# An Fv at a mixed, charged and aromatic site: worked problems

The target is an XRE family transcriptional regulator from Campylobacter, perhaps only one domain of it. The binder is an antibody Fv. The site poses a chemical problem. Helices offer Trp6, Tyr50, Ala47 and the opposite charges of Arg46 and Glu48, while loops add Met1, Gln2, Asp54, Tyr56, Ala57 and Pro58. A binder must meet charge, aromatic rings and greasy patches side by side.

Structures and binding effects alike are computed, read from a model's view of the interface, and nothing here is measured.

Target sequence: MQSFKWQISKRLKQAMRERDIDNLTLVRRTDELYSRSHPGHDEDMRAEVYTVLDEYAPNVDIEIFDLVCKILDVKIELGKDA

Starting binder, heavy then light: VH: DVQLQESGPSLVKPSQTLSLTCSVTGDFNTDDDLSWIRKFPGNRLEYMGFVDHEGDAYYNPSLKSRISITRDTSKNQYYLDLNSVTTEDTATYYCANGGLEYWGQGTLVTVSA VL: DIVLTQSPATLSVTPGNSVSLSCRASQSIDLLLHWYQQKSHESPRLLIKYAVKRMSGIPSRFSGSGSGTDFTLSINSVETEDFGMYFCQQSLGEIPTFGGGTKLEIK

Backbone model:
Amino acid sequence: MQSFKWQISKRLKQAMRERDIDNLTLVRRTDELYSRSHPGHDEDMRAEVYTVLDEYAPNVDIEIFDLVCKILDVKIELGKDA
Amino acid sequence: DVQLQESGPSLVKPSQTLSLTCSVTGDFNTDDDLSWIRKFPGNRLEYMGFVDHEGDAYYNPSLKSRISITRDTSKNQYYLDLNSVTTEDTATYYCANGGLEYWGQGTLVTVSA
Amino acid sequence: DIVLTQSPATLSVTPGNSVSLSCRASQSIDLLLHWYQQKSHESPRLLIKYAVKRMSGIPSRFSGSGSGTDFTLSINSVETEDFGMYFCQQSLGEIPTFGGGTKLEIK
């Protein structure tokens, strides 16, 4: 069974293909949104976004993950079971 | 944790087929890709190819006519076959997951008459 | 093929000093450059993904920098357990390729 990170990363890349969004465009849009709540930040969004997209990368920043999902219109639903 | 373990003969004669097995234990994601990589004498690493969760394989073009990578999910085993070997195929062979995060210990295969 | 050229081939250092290892790509690979350590009789160990993201459990004395074609792995205050081979690897192409390695050895 694939891990959640593996599954969601593959779904996000599929959403990029469906919407014809490349990596640098996704990075630019993520940086735009992130900058609204973090004025003057100096983080390199490329590394953070690529980490979100990589099925094998651990250490995902949850805020960056959320922004990427919003940009790509990918909804994550939490089940009520358990 | 995930454990990867290569096994097979350590000596193969030229023109024969090199056949190796990668055995996987632990929490390995069975939908992950399984890759084969080799390290030549002199420390040069070469990516050989991978097999995906559907059993479809993808190969380094330099090996395409000689290589086969397959899987048996019921045994948690993955296989490398390299046909028509020469002494230039002498190397340490590794299996690893698709992201190259988890590597086996490696097995040295010598091709010699 | 995307060729990765590592330099120097061998780097001799006294423990406690800092070093930098270079990896150059034959074409721009953005941040799709990853660093591995391989000690004697061990398998490669992934240190850094995407040029700059240190993997879980990797000491903070390791850091990566660069993008495009020029990349650097830095080791601040080398420890005796750090000696061994270091490889860079790219993931832009359909087939990963590796650099030729840098041997880090005691001076």

Residues are numbered sequentially along each chain. The starting design is the first template. Each round's replacements are made on the current template, which changes only when a variant is predicted to bind better.

## Round 1: heavy aspartate 32 to isoleucine, heavy glutamate 101 to leucine

Problem: Heavy Asp32, in CDR-H1, hydrogen-bonds to target Tyr56 and lies against it. Heavy Glu101, in CDR-H3, also rests on Tyr56. If we swap in both replacements, does the binder hold onto the target any differently?

Solution: Yes, it is predicted to hold on far better, and both replacements enter the template. Leu101 now packs against target Pro58, while Ile32 makes only slight contact with Gln2. Nearby, heavy Asp33 comes to rest on Tyr56 and heavy His53 on Trp6. A likely reason is that an apolar side chain suits Pro58 better than a charged one, though the two changes cannot be separated.

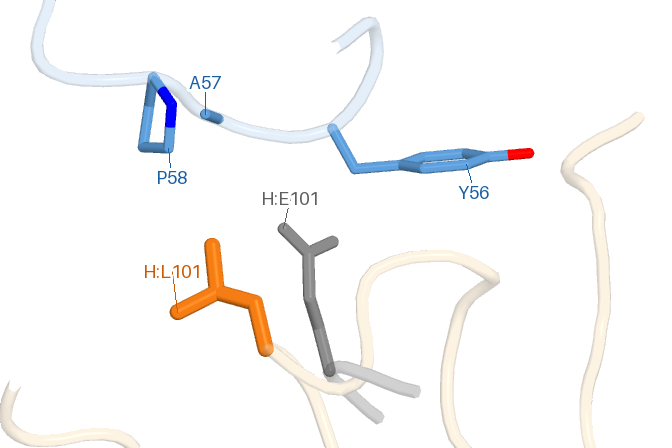
Heavy glutamate 101 to leucine, with target Tyr56, Ala57 and Pro58; old side chain gray, new one orange, target residues blue. Dashes in these pictures mark polar contacts in a single prediction; the description keeps to bonds found in a majority of the models.

## Round 2: heavy glycine 98 to leucine, heavy glycine 99 to serine

Problem: These neighbouring CDR-H3 glycines have no side chains and only graze target Tyr56. Glycine 98 to leucine with glycine 99 to serine: keep or toss, binding-wise?

Solution: Toss; predicted binding worsens sharply. The model finds no trustworthy placement for the variant, so there are no new contacts to interpret. Perhaps the added bulk does not fit this part of the loop, but the pair does not show which replacement is responsible.

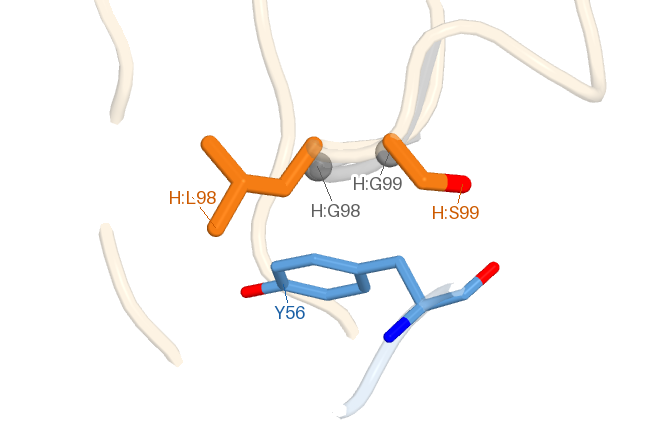
Heavy glycine 98 to leucine and glycine 99 to serine, laid onto the earlier design's pose, with target Tyr56.

## Round 3: heavy aspartate 33 to lysine

Problem: Heavy Asp33, in CDR-H1, hydrogen-bonds to target Tyr56 and packs on its ring. What does a lysine here do to affinity for the target?

Solution: It reduces it, by prediction. Lys33 still lies against Tyr56 but loses the hydrogen bond, and heavy Thr30 drops its own bond to the backbone of Met1. The swap reverses the charge, which probably suits this spot poorly.

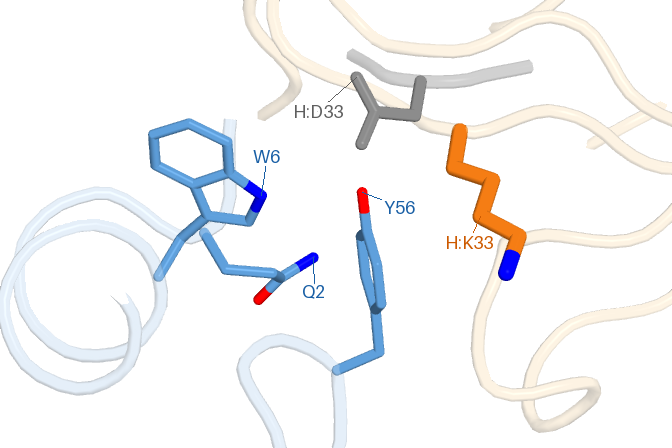
Heavy aspartate 33 to lysine, with target Gln2, Trp6 and Tyr56.

## Round 4: light aspartate 30 to glutamate, light tyrosine 50 to leucine

Problem: Light Asp30, in CDR-L1, forms a salt bridge with target Arg46 and both hydrogen-bonds to and packs on target Tyr50. Light Tyr50, in CDR-L2, packs on Ala47, Tyr50, Thr51 and Asp54 and hydrogen-bonds to Asp54. Is the double variant worth synthesizing if the goal is a stronger predicted hold?

Solution: No, it is predicted to bind worse. Glu30 keeps its contacts with target Tyr50 but loses the salt bridge to Arg46. Leu50 touches only Tyr50 and Asp54, without the hydrogen bond. Contacts on the heavy chain, at Asp33 and Leu101, go too. Leucine lacks both the ring and the hydroxyl of tyrosine, a plausible cost, but the blame cannot be divided between the replacements.

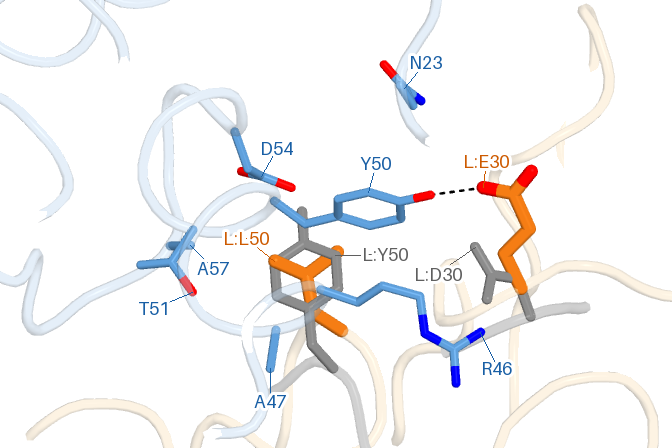
Light tyrosine 50 to leucine and aspartate 30 to glutamate, with target Asn23, Arg46, Ala47, Tyr50, Thr51, Asp54 and Ala57.

## Round 5: heavy glycine 98 to asparagine, light lysine 49 to histidine

Problem: Heavy Gly98 still only grazes target Tyr56. Light Lys49, a framework residue, forms a salt bridge with target Asp54 and packs on Ala57. Would this pair likely compromise the binder's hold on the target?

Solution: Unlikely; the hold is predicted to tighten, and both replacements join the template. Asn98 hydrogen-bonds to Tyr56 and packs on it. His49 keeps Ala57 but gives up the salt bridge. Heavy Asp33 and His53 each gain a hydrogen bond to Gln2. The polar side chain of Asn98 probably helps by reaching Tyr56, although the share of each replacement is unknown.

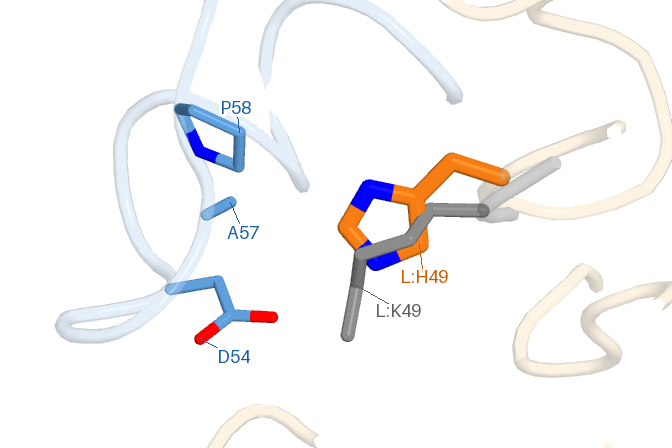
Light lysine 49 to histidine, with target Asp54, Ala57 and Pro58.

## Round 6: light tyrosine 50 to valine

Problem: In the template, light Tyr50 packs on target Ala47, Tyr50 and Asp54 and hydrogen-bonds to Asp54. If valine takes its place, does the binder hold on any differently?

Solution: Yes, it is expected to lose hold, and badly. The model cannot place the variant with confidence, so no contacts can be read. Valine is much smaller and has no aromatic ring, which probably leaves the site poorly filled.

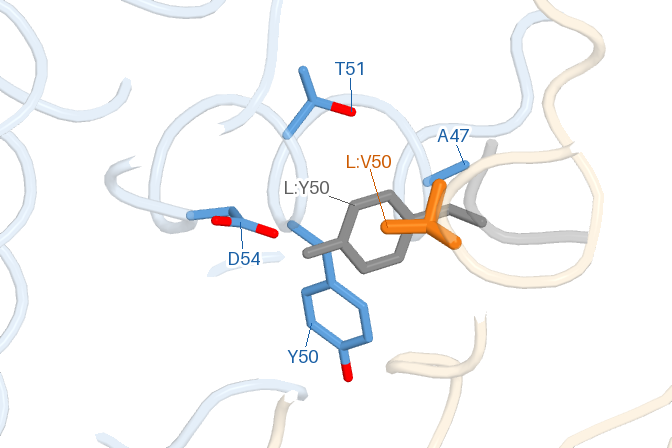
Light tyrosine 50 to valine, with target Ala47, Tyr50, Thr51 and Asp54.

## Round 7: heavy leucine 101 to isoleucine, light aspartate 30 to glutamate

Problem: Heavy Leu101 packs on target Pro58. Light Asp30 bridges to Arg46 and hydrogen-bonds to and packs on target Tyr50. Leucine 101 to isoleucine with aspartate 30 to glutamate: keep or toss?

Solution: Toss; predicted binding worsens. Ile101 still covers Pro58, and light Met55 joins it there. Glu30 keeps only its hydrogen bond to Tyr50. The lost salt bridge to Arg46 is the likelier cause, since the carboxylate now sits on a longer side chain, but the pairing leaves this unproven.

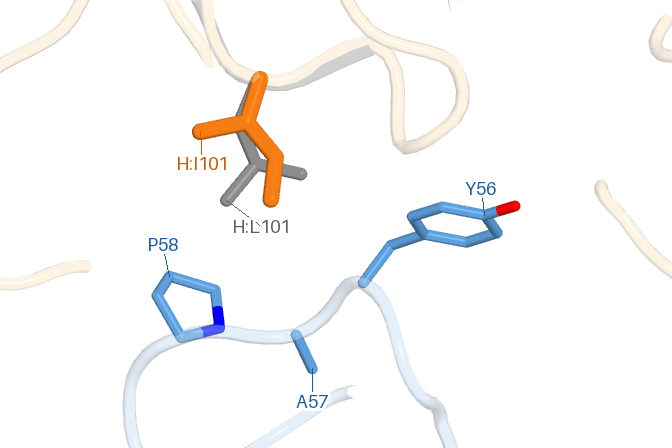
Heavy leucine 101 to isoleucine, with target Tyr56, Ala57 and Pro58.

## Round 8: heavy glycine 99 to isoleucine

Problem: Heavy Gly99, beside the new Asn98, makes only marginal contact with target Tyr56. What does isoleucine here do to affinity?

Solution: It lowers it greatly, according to the model. Ile99 does pack on Tyr56 and Pro58, yet hydrogen bonds from heavy Asp31, Asp33 and His53 to Met1 and Gln2 disappear. The bulky side chain probably gains its contacts at the expense of the neighbouring loops.

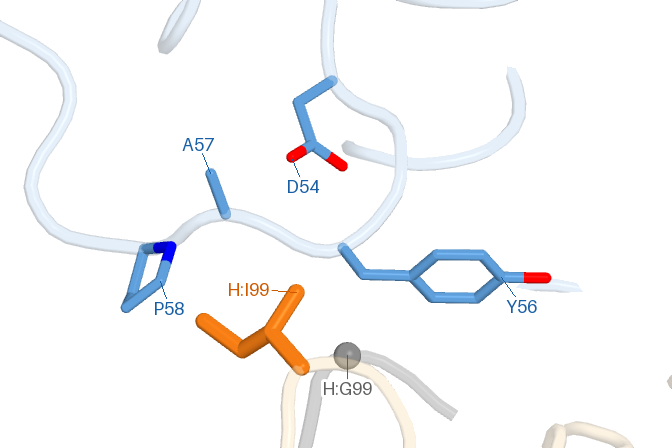
Heavy glycine 99 to isoleucine, with target Asp54, Tyr56, Ala57 and Pro58.

## Round 9: light tyrosine 50 to isoleucine, light serine 56 to glycine

Problem: Light Tyr50 has the same contacts as in round 6. Light Ser56, also in CDR-L2, lies at the edge and only brushes target Asn59. Is this double variant worth synthesizing in the hope of a better predicted hold?

Solution: No, it is predicted to bind much worse. Again the model offers no reliable pose. Isoleucine, like valine, lacks an aromatic ring, which may explain the loss, though the glycine could contribute.

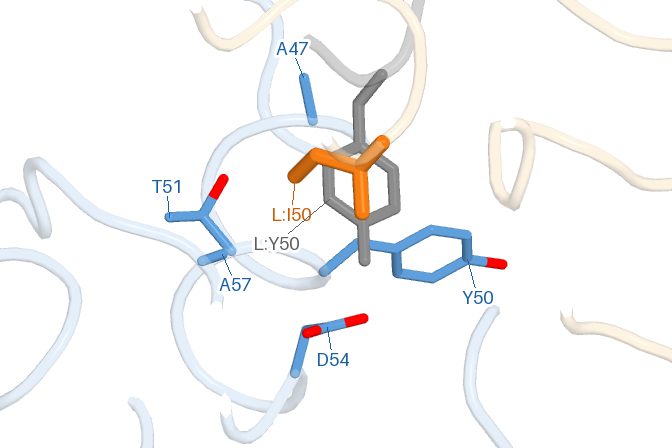
Light tyrosine 50 to isoleucine, with target Ala47, Tyr50, Thr51, Asp54 and Ala57.

## Round 10: light leucine 32 to isoleucine, light valine 52 to threonine

Problem: Light Leu32, in CDR-L1, packs on target Tyr50. Light Val52, in CDR-L2, packs on target Asp44. Would these replacements likely compromise the hold?

Solution: Unlikely; the predicted hold stays about the same, and the template is unchanged. Ile32 has a weaker touch on Tyr50, and Thr52 leaves Asp44 for a faint contact with Ala47. The thinner contacts do not explain why predicted binding looks level.

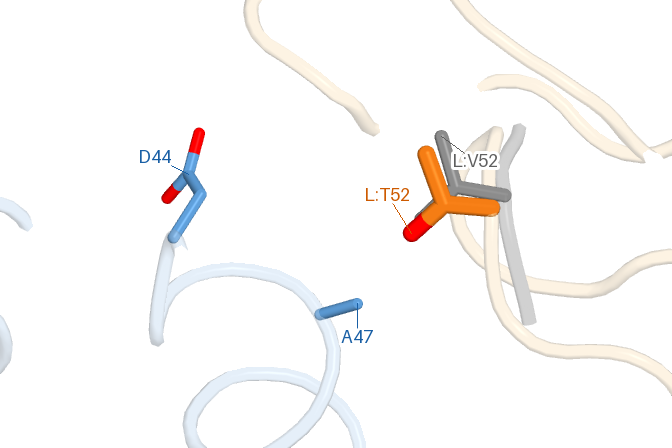
Light valine 52 to threonine, with target Asp44 and Ala47.

## Round 11: light leucine 32 to phenylalanine

Problem: Light Leu32 is still in the template, lying against target Tyr50. If phenylalanine replaces it, does the binder hold on any differently?

Solution: Yes, it is predicted to hold on better, and Phe32 enters the template. It packs on Tyr50 as leucine did, and light Met55 now reaches Pro58, although heavy Asp33 loses its bond to Gln2. An aromatic ring probably makes a better partner for the tyrosine ring.

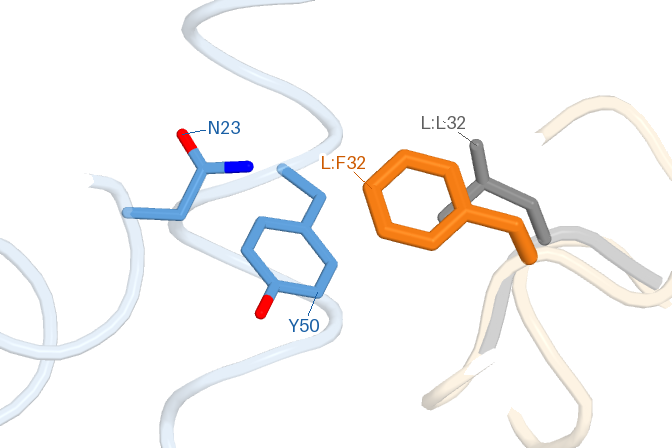
Light leucine 32 to phenylalanine, with target Asn23 and Tyr50.

## Round 12: heavy threonine 30 to leucine, light leucine 31 to valine

Problem: Heavy Thr30, in CDR-H1, packs on target Met1. Light Leu31, in CDR-L1, packs on Arg46, Ala47 and Tyr50. Threonine 30 to leucine with leucine 31 to valine: keep or toss?

Solution: Toss; binding is predicted to worsen. Leu30 keeps Met1 and adds Ser3, but Val31 no longer reaches Ala47. The shorter valine may cover the helix less well, though the pair leaves the cause open.

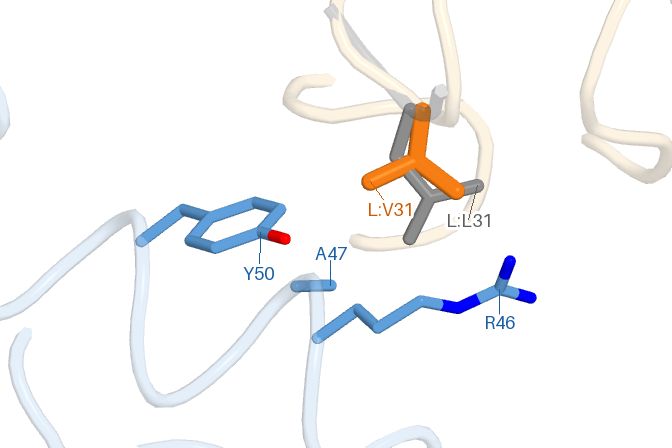
Light leucine 31 to valine, with target Arg46, Ala47 and Tyr50.

## Round 13: light tyrosine 50 to phenylalanine

Problem: Light Tyr50 packs on target Ala47, Tyr50 and Asp54 and hydrogen-bonds to Asp54. Phenylalanine keeps the ring and removes the hydroxyl. What does that do to affinity?

Solution: It leaves it about where it was, by prediction, so the template stays. Phe50 loses the hydrogen bond but keeps all the packing and adds Thr51. The ring appears to matter more here than the hydroxyl.

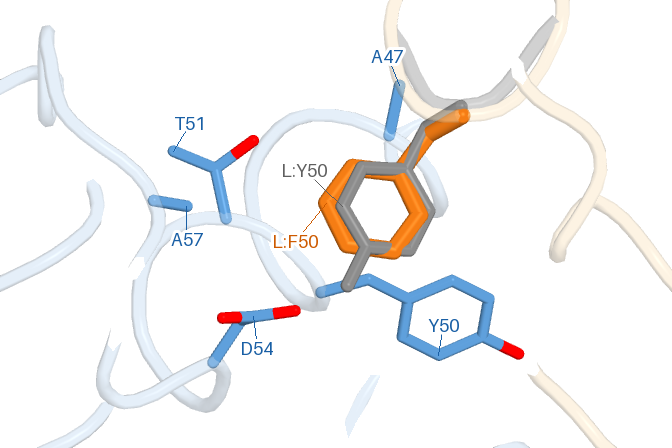
Light tyrosine 50 to phenylalanine, with target Ala47, Tyr50, Thr51, Asp54 and Ala57.

## Round 14: heavy aspartate 33 to asparagine

Problem: Heavy Asp33 hydrogen-bonds to target Tyr56 and packs on it. Asparagine is nearly the same size but neutral. Is it worth synthesizing if the aim is to improve the predicted affinity?

Solution: No, it is predicted to bind worse. Asn33 keeps both contacts with Tyr56 and even adds a hydrogen bond to Gln2, so the contacts do not explain the loss. Like lysine, it removes the negative charge, which may be what counts.

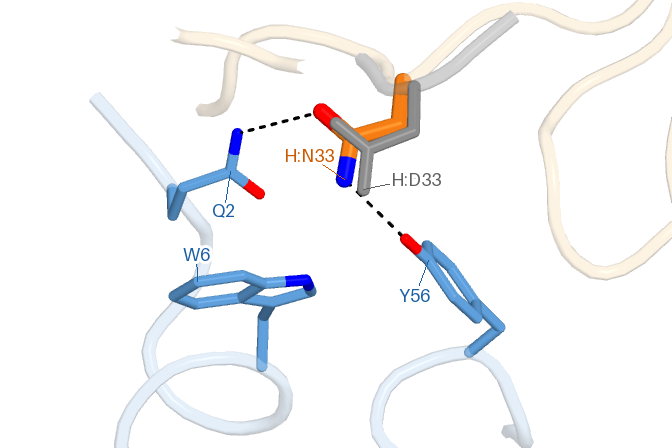
Heavy aspartate 33 to asparagine, with target Gln2, Trp6 and Tyr56.

## Round 15: light phenylalanine 32 to glycine, light tyrosine 50 to leucine

Problem: Light Phe32 packs on target Tyr50, and light Tyr50 holds Ala47, Tyr50 and Asp54. Would replacing both likely compromise the hold?

Solution: Yes, severely, by prediction. No dependable pose emerges. Two aromatic rings vanish at once, a likely cause, but neither loss can be singled out.

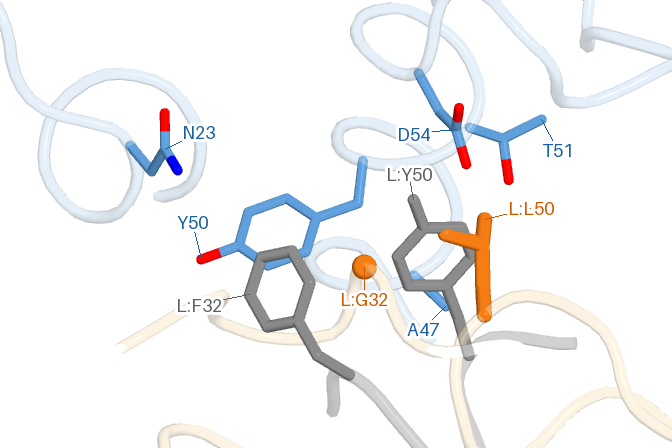
Light tyrosine 50 to leucine and phenylalanine 32 to glycine, with target Asn23, Ala47, Tyr50, Thr51 and Asp54.

## The final template

The best design is the template from round 11, carrying heavy Ile32, Asn98 and Leu101 with light Phe32 and His49. It is predicted to bind far better than the start.

Final binder, heavy then light: VH: DVQLQESGPSLVKPSQTLSLTCSVTGDFNTDIDLSWIRKFPGNRLEYMGFVDHEGDAYYNPSLKSRISITRDTSKNQYYLDLNSVTTEDTATYYCANNGLLYWGQGTLVTVSA VL: DIVLTQSPATLSVTPGNSVSLSCRASQSIDLFLHWYQQKSHESPRLLIHYAVKRMSGIPSRFSGSGSGTDFTLSINSVETEDFGMYFCQQSLGEIPTFGGGTKLEIK

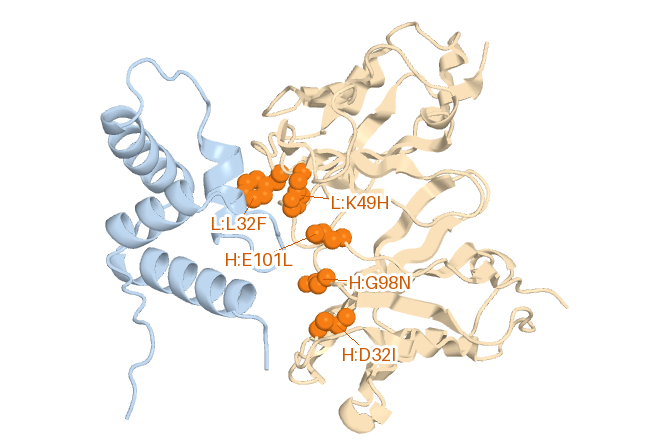
The whole final complex, target pale blue and binder pale orange, with side chains that differ from the start as orange spheres.

## What this target wants from a binder

The predictions favor an aromatic side chain at light 50, against target Ala47, Tyr50 and Asp54. Phenylalanine matches tyrosine there, valine alone fails, and isoleucine and leucine fail in combinations. At light 32, phenylalanine is favored over leucine against target Tyr50.

The predictions also favor keeping aspartate at heavy 33, since neither lysine nor asparagine serves as well beside Tyr56. Light 30 is best left as aspartate, facing Arg46; glutamate lost that salt bridge both times, though always alongside another replacement. An apolar residue at heavy 101 suits Pro58, and asparagine at heavy 98 reaches Tyr56, but both arrived in pairs, so their separate worth is less certain.

Avoid bulk at heavy 99: isoleucine is predicted to be costly there, and serine failed beside a leucine at 98. Light Lys53, which pairs with Glu48 and reaches the backbone of Asn59, was never varied; its contacts make it a sensible residue to keep.